The target is a PARP-type domain-containing protein from Streptomyces: MSNPDRREEVCPDCQATPSNMDARIIKVGKDPATGAYYSTETWHTEDCPQHTVEQILMEDGVRRVKERNAWMKTAFPAAHERLKAAAAALEGNEVAAPFVAALTELVAQQAEHLGRFVPPDRWAEILDQHFPPAGEEPTA

The starting design is an 87-residue minibinder: MYEELREAVEEFTEDLEEALEEAEEDGDSLEALRAIYDLQIEFYKRAFDILGKYDPELAPTYNPAFTILKDLLIRQMEFEKEEFESQ

Backbone model:
Amino acid sequence: MSNPDRREEVCPDCQATPSNMDARIIKVGKDPATGAYYSTETWHTEDCPQHTVEQILMEDGVRRVKERNAWMKTAFPAAHERLKAAAAALEGNEVAAPFVAALTELVAQQAEHLGRFVPPDRWAEILDQHFPPAGEEPTA
Amino acid sequence: MYEELREAVEEFTEDLEEALEEAEEDGDSLEALRAIYDLQIEFYKRAFDILGKYDPELAPTYNPAFTILKDLLIRQMEFEKEEFESQ
Repeated sequence: MSNPDRREEVCPDCQATPSNMDARIIKVGKDPATGAYYSTETWHTEDCPQHTVEQILMEDGVRRVKERNAWMKTAFPAAHERLKAAAAALEGNEVAAPFVAALTELVAQQAEHLGRFVPPDRWAEILDQHFPPAGEEPTA
Repeated sequence: MYEELREAVEEFTEDLEEALEEAEEDGDSLEALRAIYDLQIEFYKRAFDILGKYDPELAPTYNPAFTILKDLLIRQMEFEKEEFESQ
């Protein structure tokens, strides 16, 4: 049985195949829900119109990621500072202060993971680390 | 207050795990993306509602904190959607 995830089709324009190593185009994507990285491979010679299409799509994707990263560099610190101000207003509250500290760390981790790729067990870990179940001590 | 916040955390993490498992099975990445972000926004809303219930004089502090997080998550989701759709 052939590998169903593998594309074996020959480009009708340029006839490139996996044996044409110079024609290999690798695109890396990320599943928006799970954060899992995946790659796809296609083969097109440099003169193939599809090679030009793939190059344009790759350049557009790089530009969009750069735009998002630039936005994150201002937006996440602003959110982080607002949460730190809320935590400071809660000084002396033995329940609410550690909880808001956990939220502050979640925002920091989201920024480090490009905003959305904090998986569920990592979310639980961060919340438990700063706001643990009864009888456990915060680890900071 | 502690018990209500812990319940919110535990329910959120369970719901998030379930949503991710469903996304891997279903394969509709954009619907899953929306569900994941909605869960996060609902969690923050529930958390700040609980905090505000026990300390209502801090509403001027809590309301802007929730608003900035909600707006941040919505914008983040829009970026991820645009990036996925541009492939």

All structures and binding outcomes here are computational predictions, and none has been measured.

## Candidate 1

V9A+L51A+L58M greatly reduces predicted binding, so the starting design remains the template. Binder Ala9 hardly reaches target Leu127, Ala51 keeps target Phe99 but loses Ala96, and Met58 still meets target Leu90. The accompanying E82D removes a salt bridge to target Arg64. Shorter side chains probably loosen the fit, though no single mutation can be blamed.

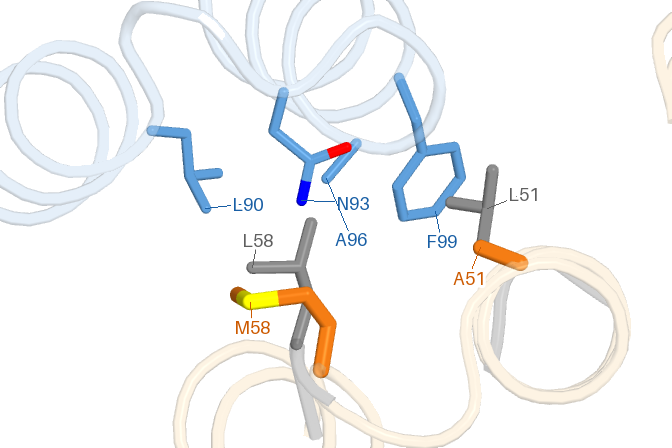
L51A and L58M near target Leu90, Ala96 and Phe99, with the old binder overlaid on the new pose, old side chains gray, new ones orange and target residues blue. Each close-up shows one of several predicted models, with close polar atoms joined by dashes; the text counts only contacts that most of the models share.

## Candidate 2

With L16F+Y37F, predicted binding is reduced. Binder Phe16 adds target Phe117 to the existing Pro120 contact, while position 37, stripped of its hydroxyl, no longer brushes target Arg116. Elsewhere, binder Tyr62 loses target Leu90. These mixed changes do not clearly explain the decline.

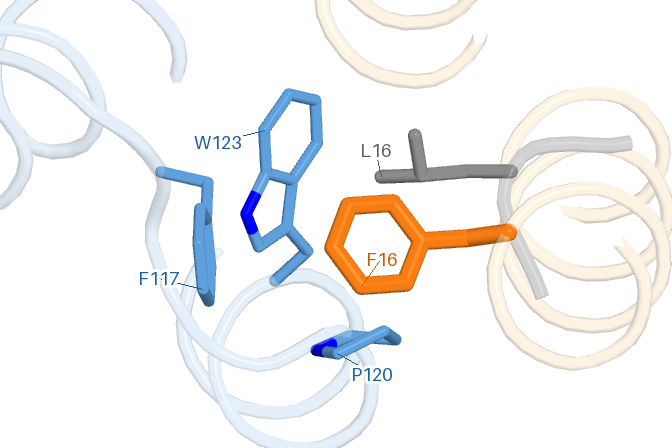
L16F beside target Phe117, Pro120 and Trp123.

## Candidate 3

Y2W+A32M lowers predicted binding sharply. In helix 1, binder Tyr2 touches target Val95 and hydrogen-bonds to the backbone of Pro132 and Ala134. Tryptophan stays against target Phe131 but gives up those interactions, and Met32 finds no lasting partner. The larger ring may be a poor substitute for tyrosine in holding this target loop.

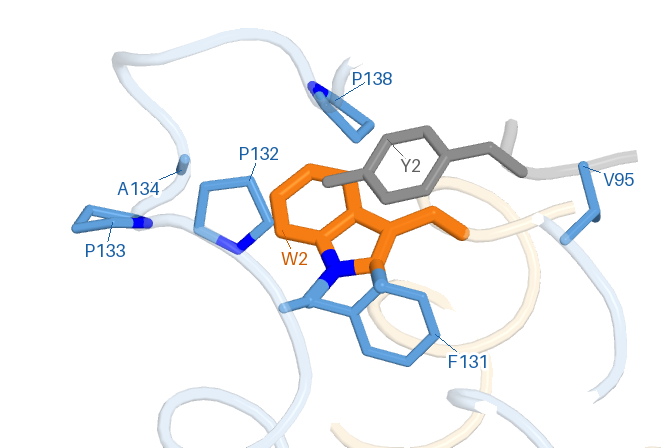
Y2W among target Val95, Phe131, Pro132, Ala134 and Pro138.

## Candidate 4

Predicted binding falls steeply with E24M+F43L+L51K+S86Q, and the complex cannot be modelled reliably. In the template, binder Phe43 and Leu51 in helix 2 both lie against target Phe99, while Glu24 and Ser86 are marginal. Shrinking one hydrophobic partner and giving the other a charge is a plausible cause.

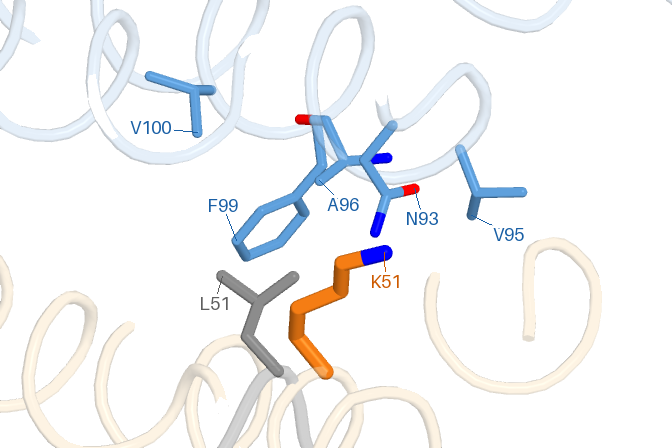
L51K near target Val95, Ala96, Phe99 and Val100.

## Candidate 5

M1N+L16I+S29E+L72V reduces predicted binding. Binder Ile16 gains target Phe117, and Val72 gains target Trp71 and Met72. However, Asn1 loses methionine's contact with target Val95, neighboring Tyr2 loses its bonds to the target backbone, and Glu29 sits near the like-charged target Asp31. These costs may outweigh the added contacts.

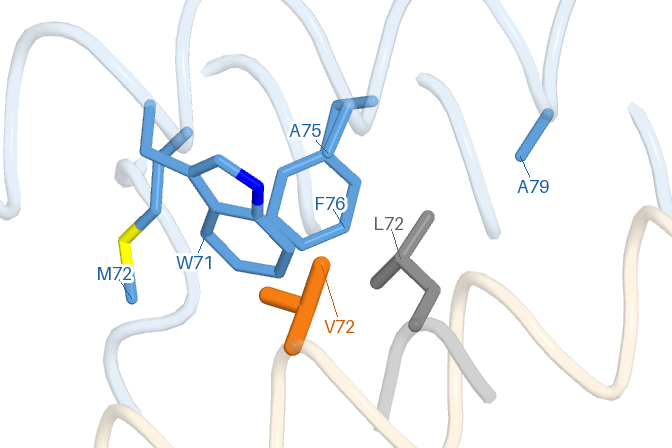
L72V facing target Trp71, Met72 and Phe76.

## Candidate 6

L33A+R75Y leaves predicted binding essentially unchanged, and the template is kept. Binder Ala33 still touches target Pro32, and Tyr75 adds target Arg68 to the Trp71 contact. Other helix 3 residues lose target Arg82, Leu83 and Leu90, so gains and losses may cancel.

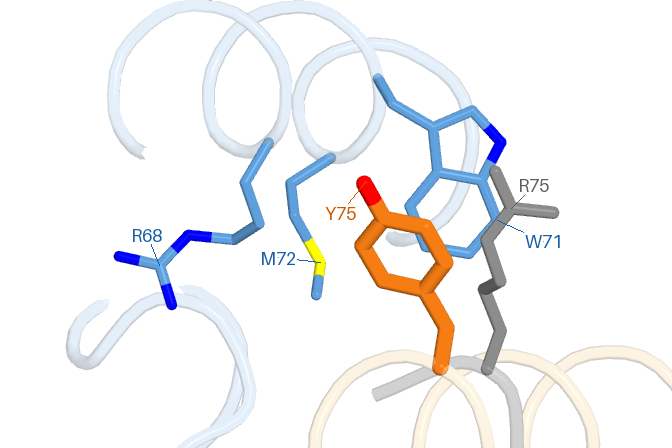
R75Y next to target Arg68 and Trp71.

## Candidate 7

For L16I+L51K+A65L+R75M, predicted binding is greatly reduced, with no dependable placement of the binder. The mutations alter template contacts with target Pro120, Phe99 and Trp71, and enlarge a residue near target Leu83. L51K is shared with candidate 4, strengthening the suspicion that a charge is unwelcome beside target Ala96 and Phe99.

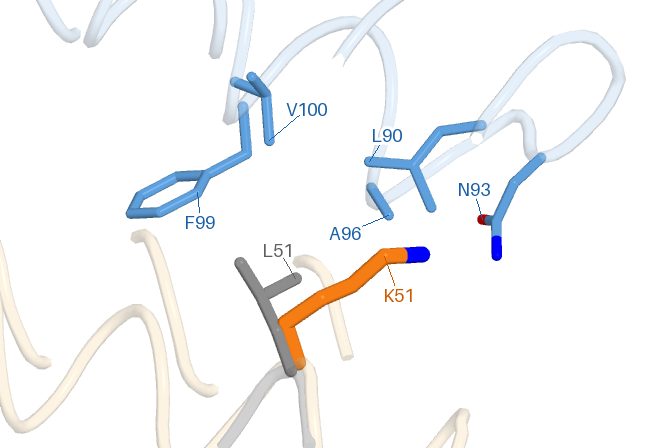
L51K overlaid on the earlier design's pose, near target Ala96, Phe99 and Val100.

## Candidate 8

V9I+D55Q+L58K+Q76W improves predicted binding, and this candidate becomes the template. Binder Ile9 extends beyond target Leu127 to Phe99 and Phe131. In the loop, previously unengaged position 55 now hydrogen-bonds to target Asn93, and Lys58 bonds to the backbone of target Ala89 while retaining Leu90. Trp76 keeps glutamine's contacts and adds target Arg68 and Arg116. Fuller hydrophobic packing and new polar bonds could both contribute.

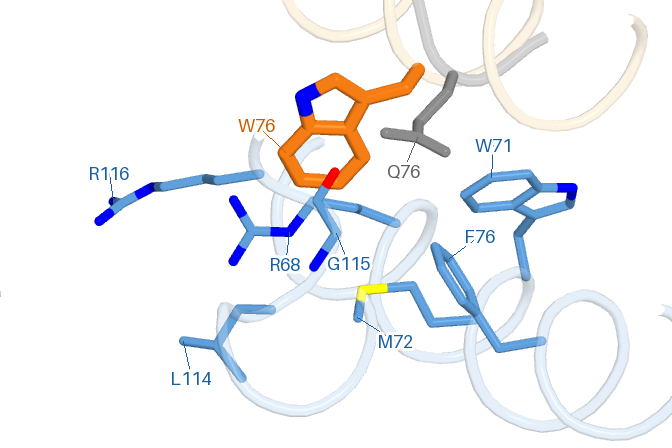
Q76W among target Arg68, Trp71, Gly115 and Arg116.

## Candidate 9

I36L+A47I brings a large reduction in predicted binding. Both helix 2 positions keep their partners, target Phe117 and Phe99 respectively, but binder Tyr2 and Arg6 lose backbone bonds to target Ala134 and Phe131. Isoleucine may crowd a space suited to alanine, although the local contacts do not show this.

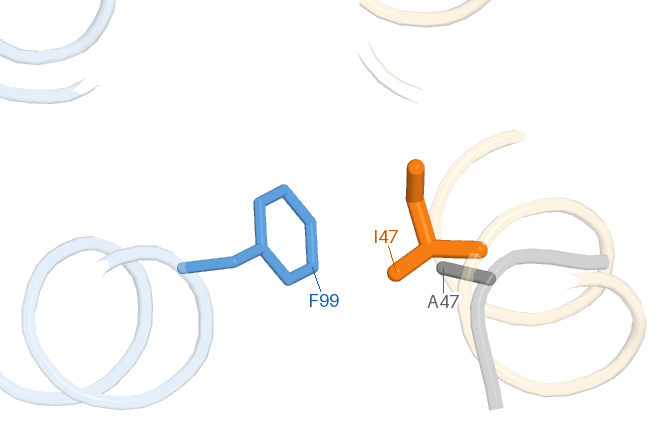
A47I against target Phe99.

## Candidate 10

Predicted binding is improved by L16F+E80L, and both mutations enter the template. Binder Phe16 keeps target Phe117 and Pro120 and adds Pro119 and Trp123, a surface well suited to an aromatic ring. Leu80 reaches target Pro32, where glutamate had no stable partner. Binder Tyr37 also gains a hydrogen bond to the backbone of target Phe117. Candidate 2 paired L16F with Y37F on an earlier template, so any benefit of Phe16 seems to depend on its surroundings.

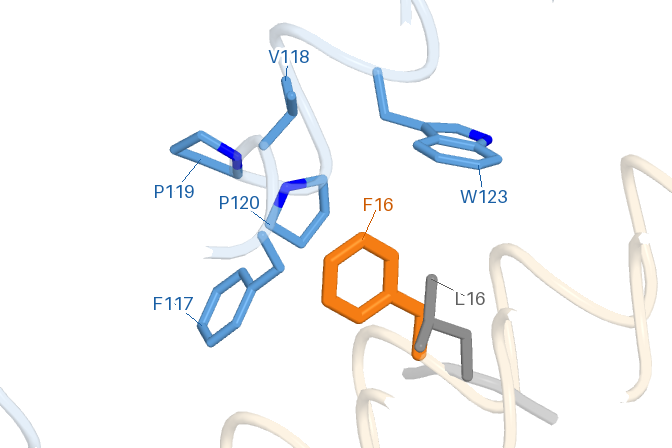
L16F beside target Phe117, Pro119, Pro120 and Trp123.

## Candidate 11

With L72F+F84W, predicted binding drops substantially. Binder Phe72 meets the same target residues as leucine (Trp71, Ala75 and Phe76), while Trp84 loses target Pro32. Binder Tyr37 also loses its bond to target Phe117. The extra bulk may displace the binder without finding new partners.

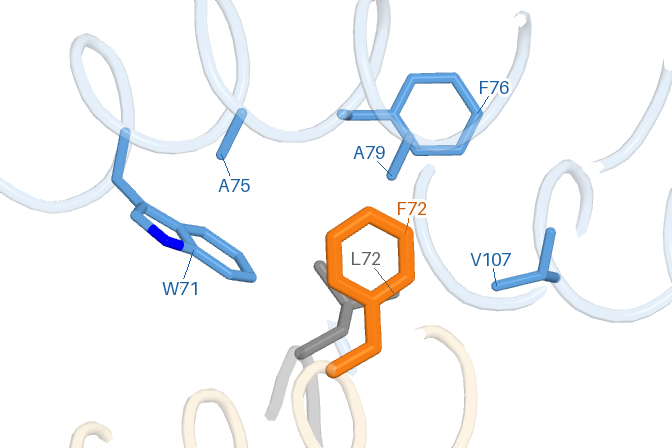
L72F facing target Trp71, Ala75 and Phe76.

## Candidate 12

Y44R+L69F greatly reduces predicted binding and yields no trustworthy model of the complex. In the template, binder Tyr44 rests against target Leu103 and Trp123, and Leu69 against target Leu83. A charge in the first hydrophobic site or a bulky ring in the second could disrupt the fit.

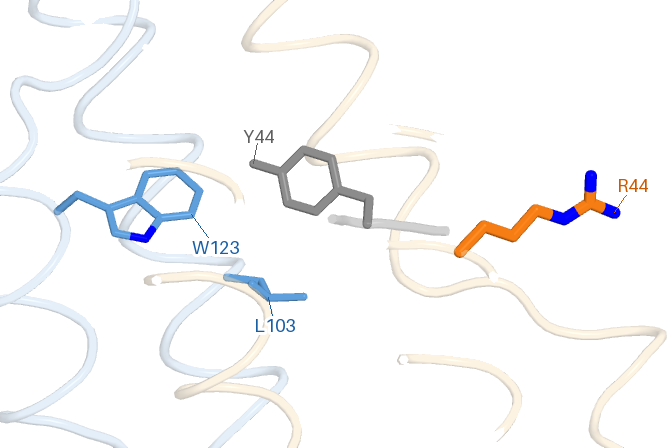
Y44R overlaid on the earlier design's pose, near target Leu103 and Trp123.

## Candidate 13

Predicted binding is much reduced by I68L+F79Q, both in helix 3. Binder Leu68 keeps target Ala79 but loses Ala78 and Arg82. Gln79 keeps target Arg68 but loses Glu67 and Trp71. Isoleucine's branching and phenylalanine's flat face appear to cover this target helix better.

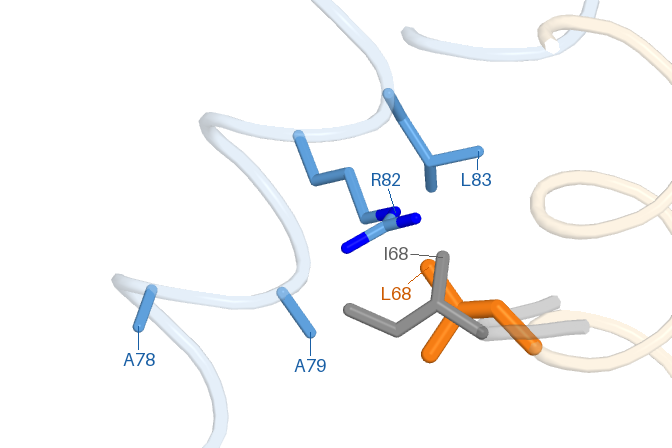
I68L near target Ala78, Ala79 and Arg82.

## Candidate 14

T13I+Q40I gives improved predicted binding and is carried forward as the template. Binder Thr13 and Gln40 only graze target Trp123. Both isoleucines settle against it, and Ile13 also meets target Ala124. Surrounding the tryptophan with nonpolar side chains probably buries it more effectively, though the two contributions cannot be separated.

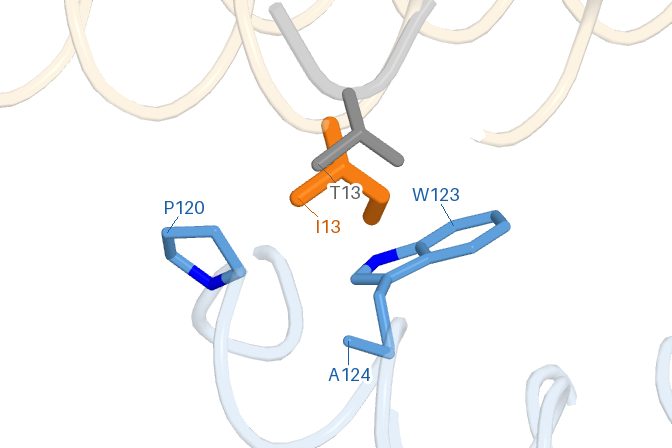
T13I beside target Pro120, Trp123 and Ala124.

## Candidate 15

R6K+Y44R+L69A+E82D sharply reduces predicted binding, leaving the binder's position uncertain. In the template, binder Arg6 forms a salt bridge with target Asp128 and bonds to the Phe131 backbone, Leu69 covers target Leu83, and Glu82 pairs with target Arg64. Shorter replacements may fall short of these partners. Y44R, shared with candidate 12, is another suspect.

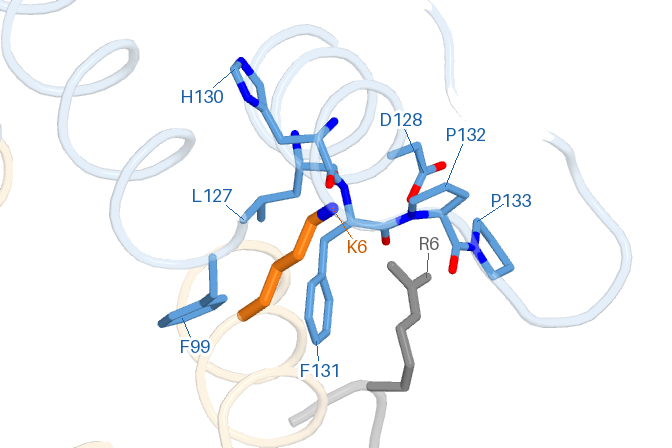
R6K overlaid on the earlier design's pose, near target Asp128, Phe131 and Pro133.

## Candidate 16

I13V+L20S+L72I+Q87S reduces predicted binding. Binder Val13 loses target Trp123, Ser20 loses target Phe117, and Ile72 loses target Ala75. Position 87 has no lasting contact before or after. Thinner hydrophobic coverage is the likely explanation.

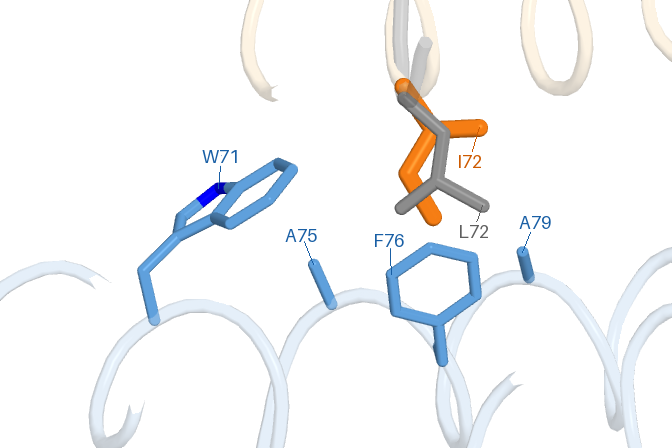
L72I facing target Trp71, Ala75 and Phe76.

## Candidate 17

Under L33V+Y62G, predicted binding is reduced. Binder Val33 sits more firmly against target Phe117, but Gly62 has no side chain to replace tyrosine's contact with target Leu90. Nearby, binder Lys58 and Thr61 lose their packing with target Leu90 and Ala86. Glycine's flexibility may also unsettle the start of helix 3.

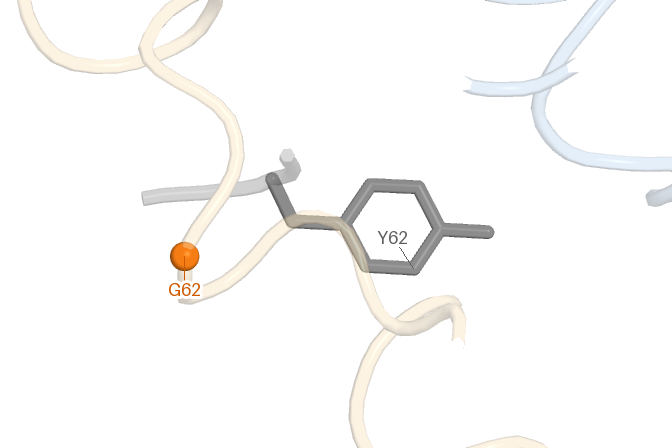
Y62G, with the old binder overlaid on the new pose and no target residue close enough to be drawn.

## What the target asks of a binder

The best design is candidate 14, carrying V9I+T13I+L16F+Q40I+D55Q+L58K+Q76W+E80L. Its interface is modelled with confidence, and its predicted binding is greatly improved over the start.

Its sequence is: MYEELREAIEEFIEDFEEALEEAEEDGDSLEALRAIYDLIIEFYKRAFDILGKYQPEKAPTYNPAFTILKDLLIRWMEFLKEEFESQ

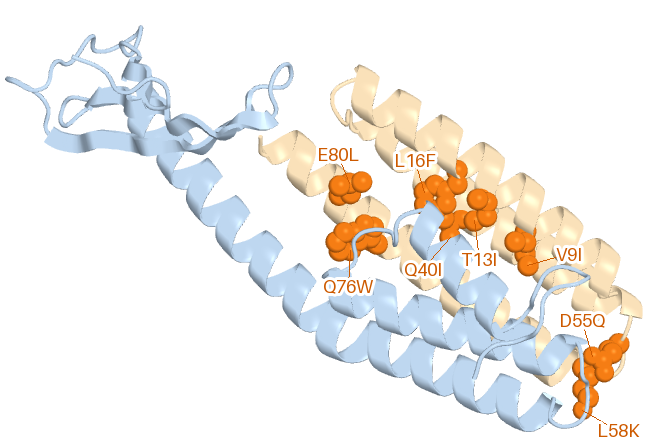
The final complex, with the target pale blue, the binder pale orange and side chains that differ from the start shown as orange spheres.

The predictions favor broad, closely fitted hydrophobic coverage, although mutations always came in groups and individual preferences remain inferences. Target Phe117, Pro120 and Trp123 are covered by nonpolar or aromatic side chains at binder positions 13, 16, 20, 40 and 44. Around target Phe99, the favored binder residues are Ile9, Phe43, a small Ala47 and Leu51. Along helix 3, Tyr62, Ile68, Leu69 and Leu72 fit the target surface from Leu90 to Trp71, where the aromatic binder residues Trp76 and Phe79 join them.

Polar groups are favored where they have a partner. Binder Tyr2, Tyr37 and Lys58 bond to the target backbone, Gln55 bonds to target Asn93, and Arg6 and Glu82 pair with target Asp128 and Arg64.

The predictions argue against positive charges at binder positions 44 and 51, against trimming side chains that already reach the target, and against assuming that more bulk helps at positions 2, 47 or 72. They favor enlargement where it reaches additional target surface while keeping the surrounding hydrogen bonds.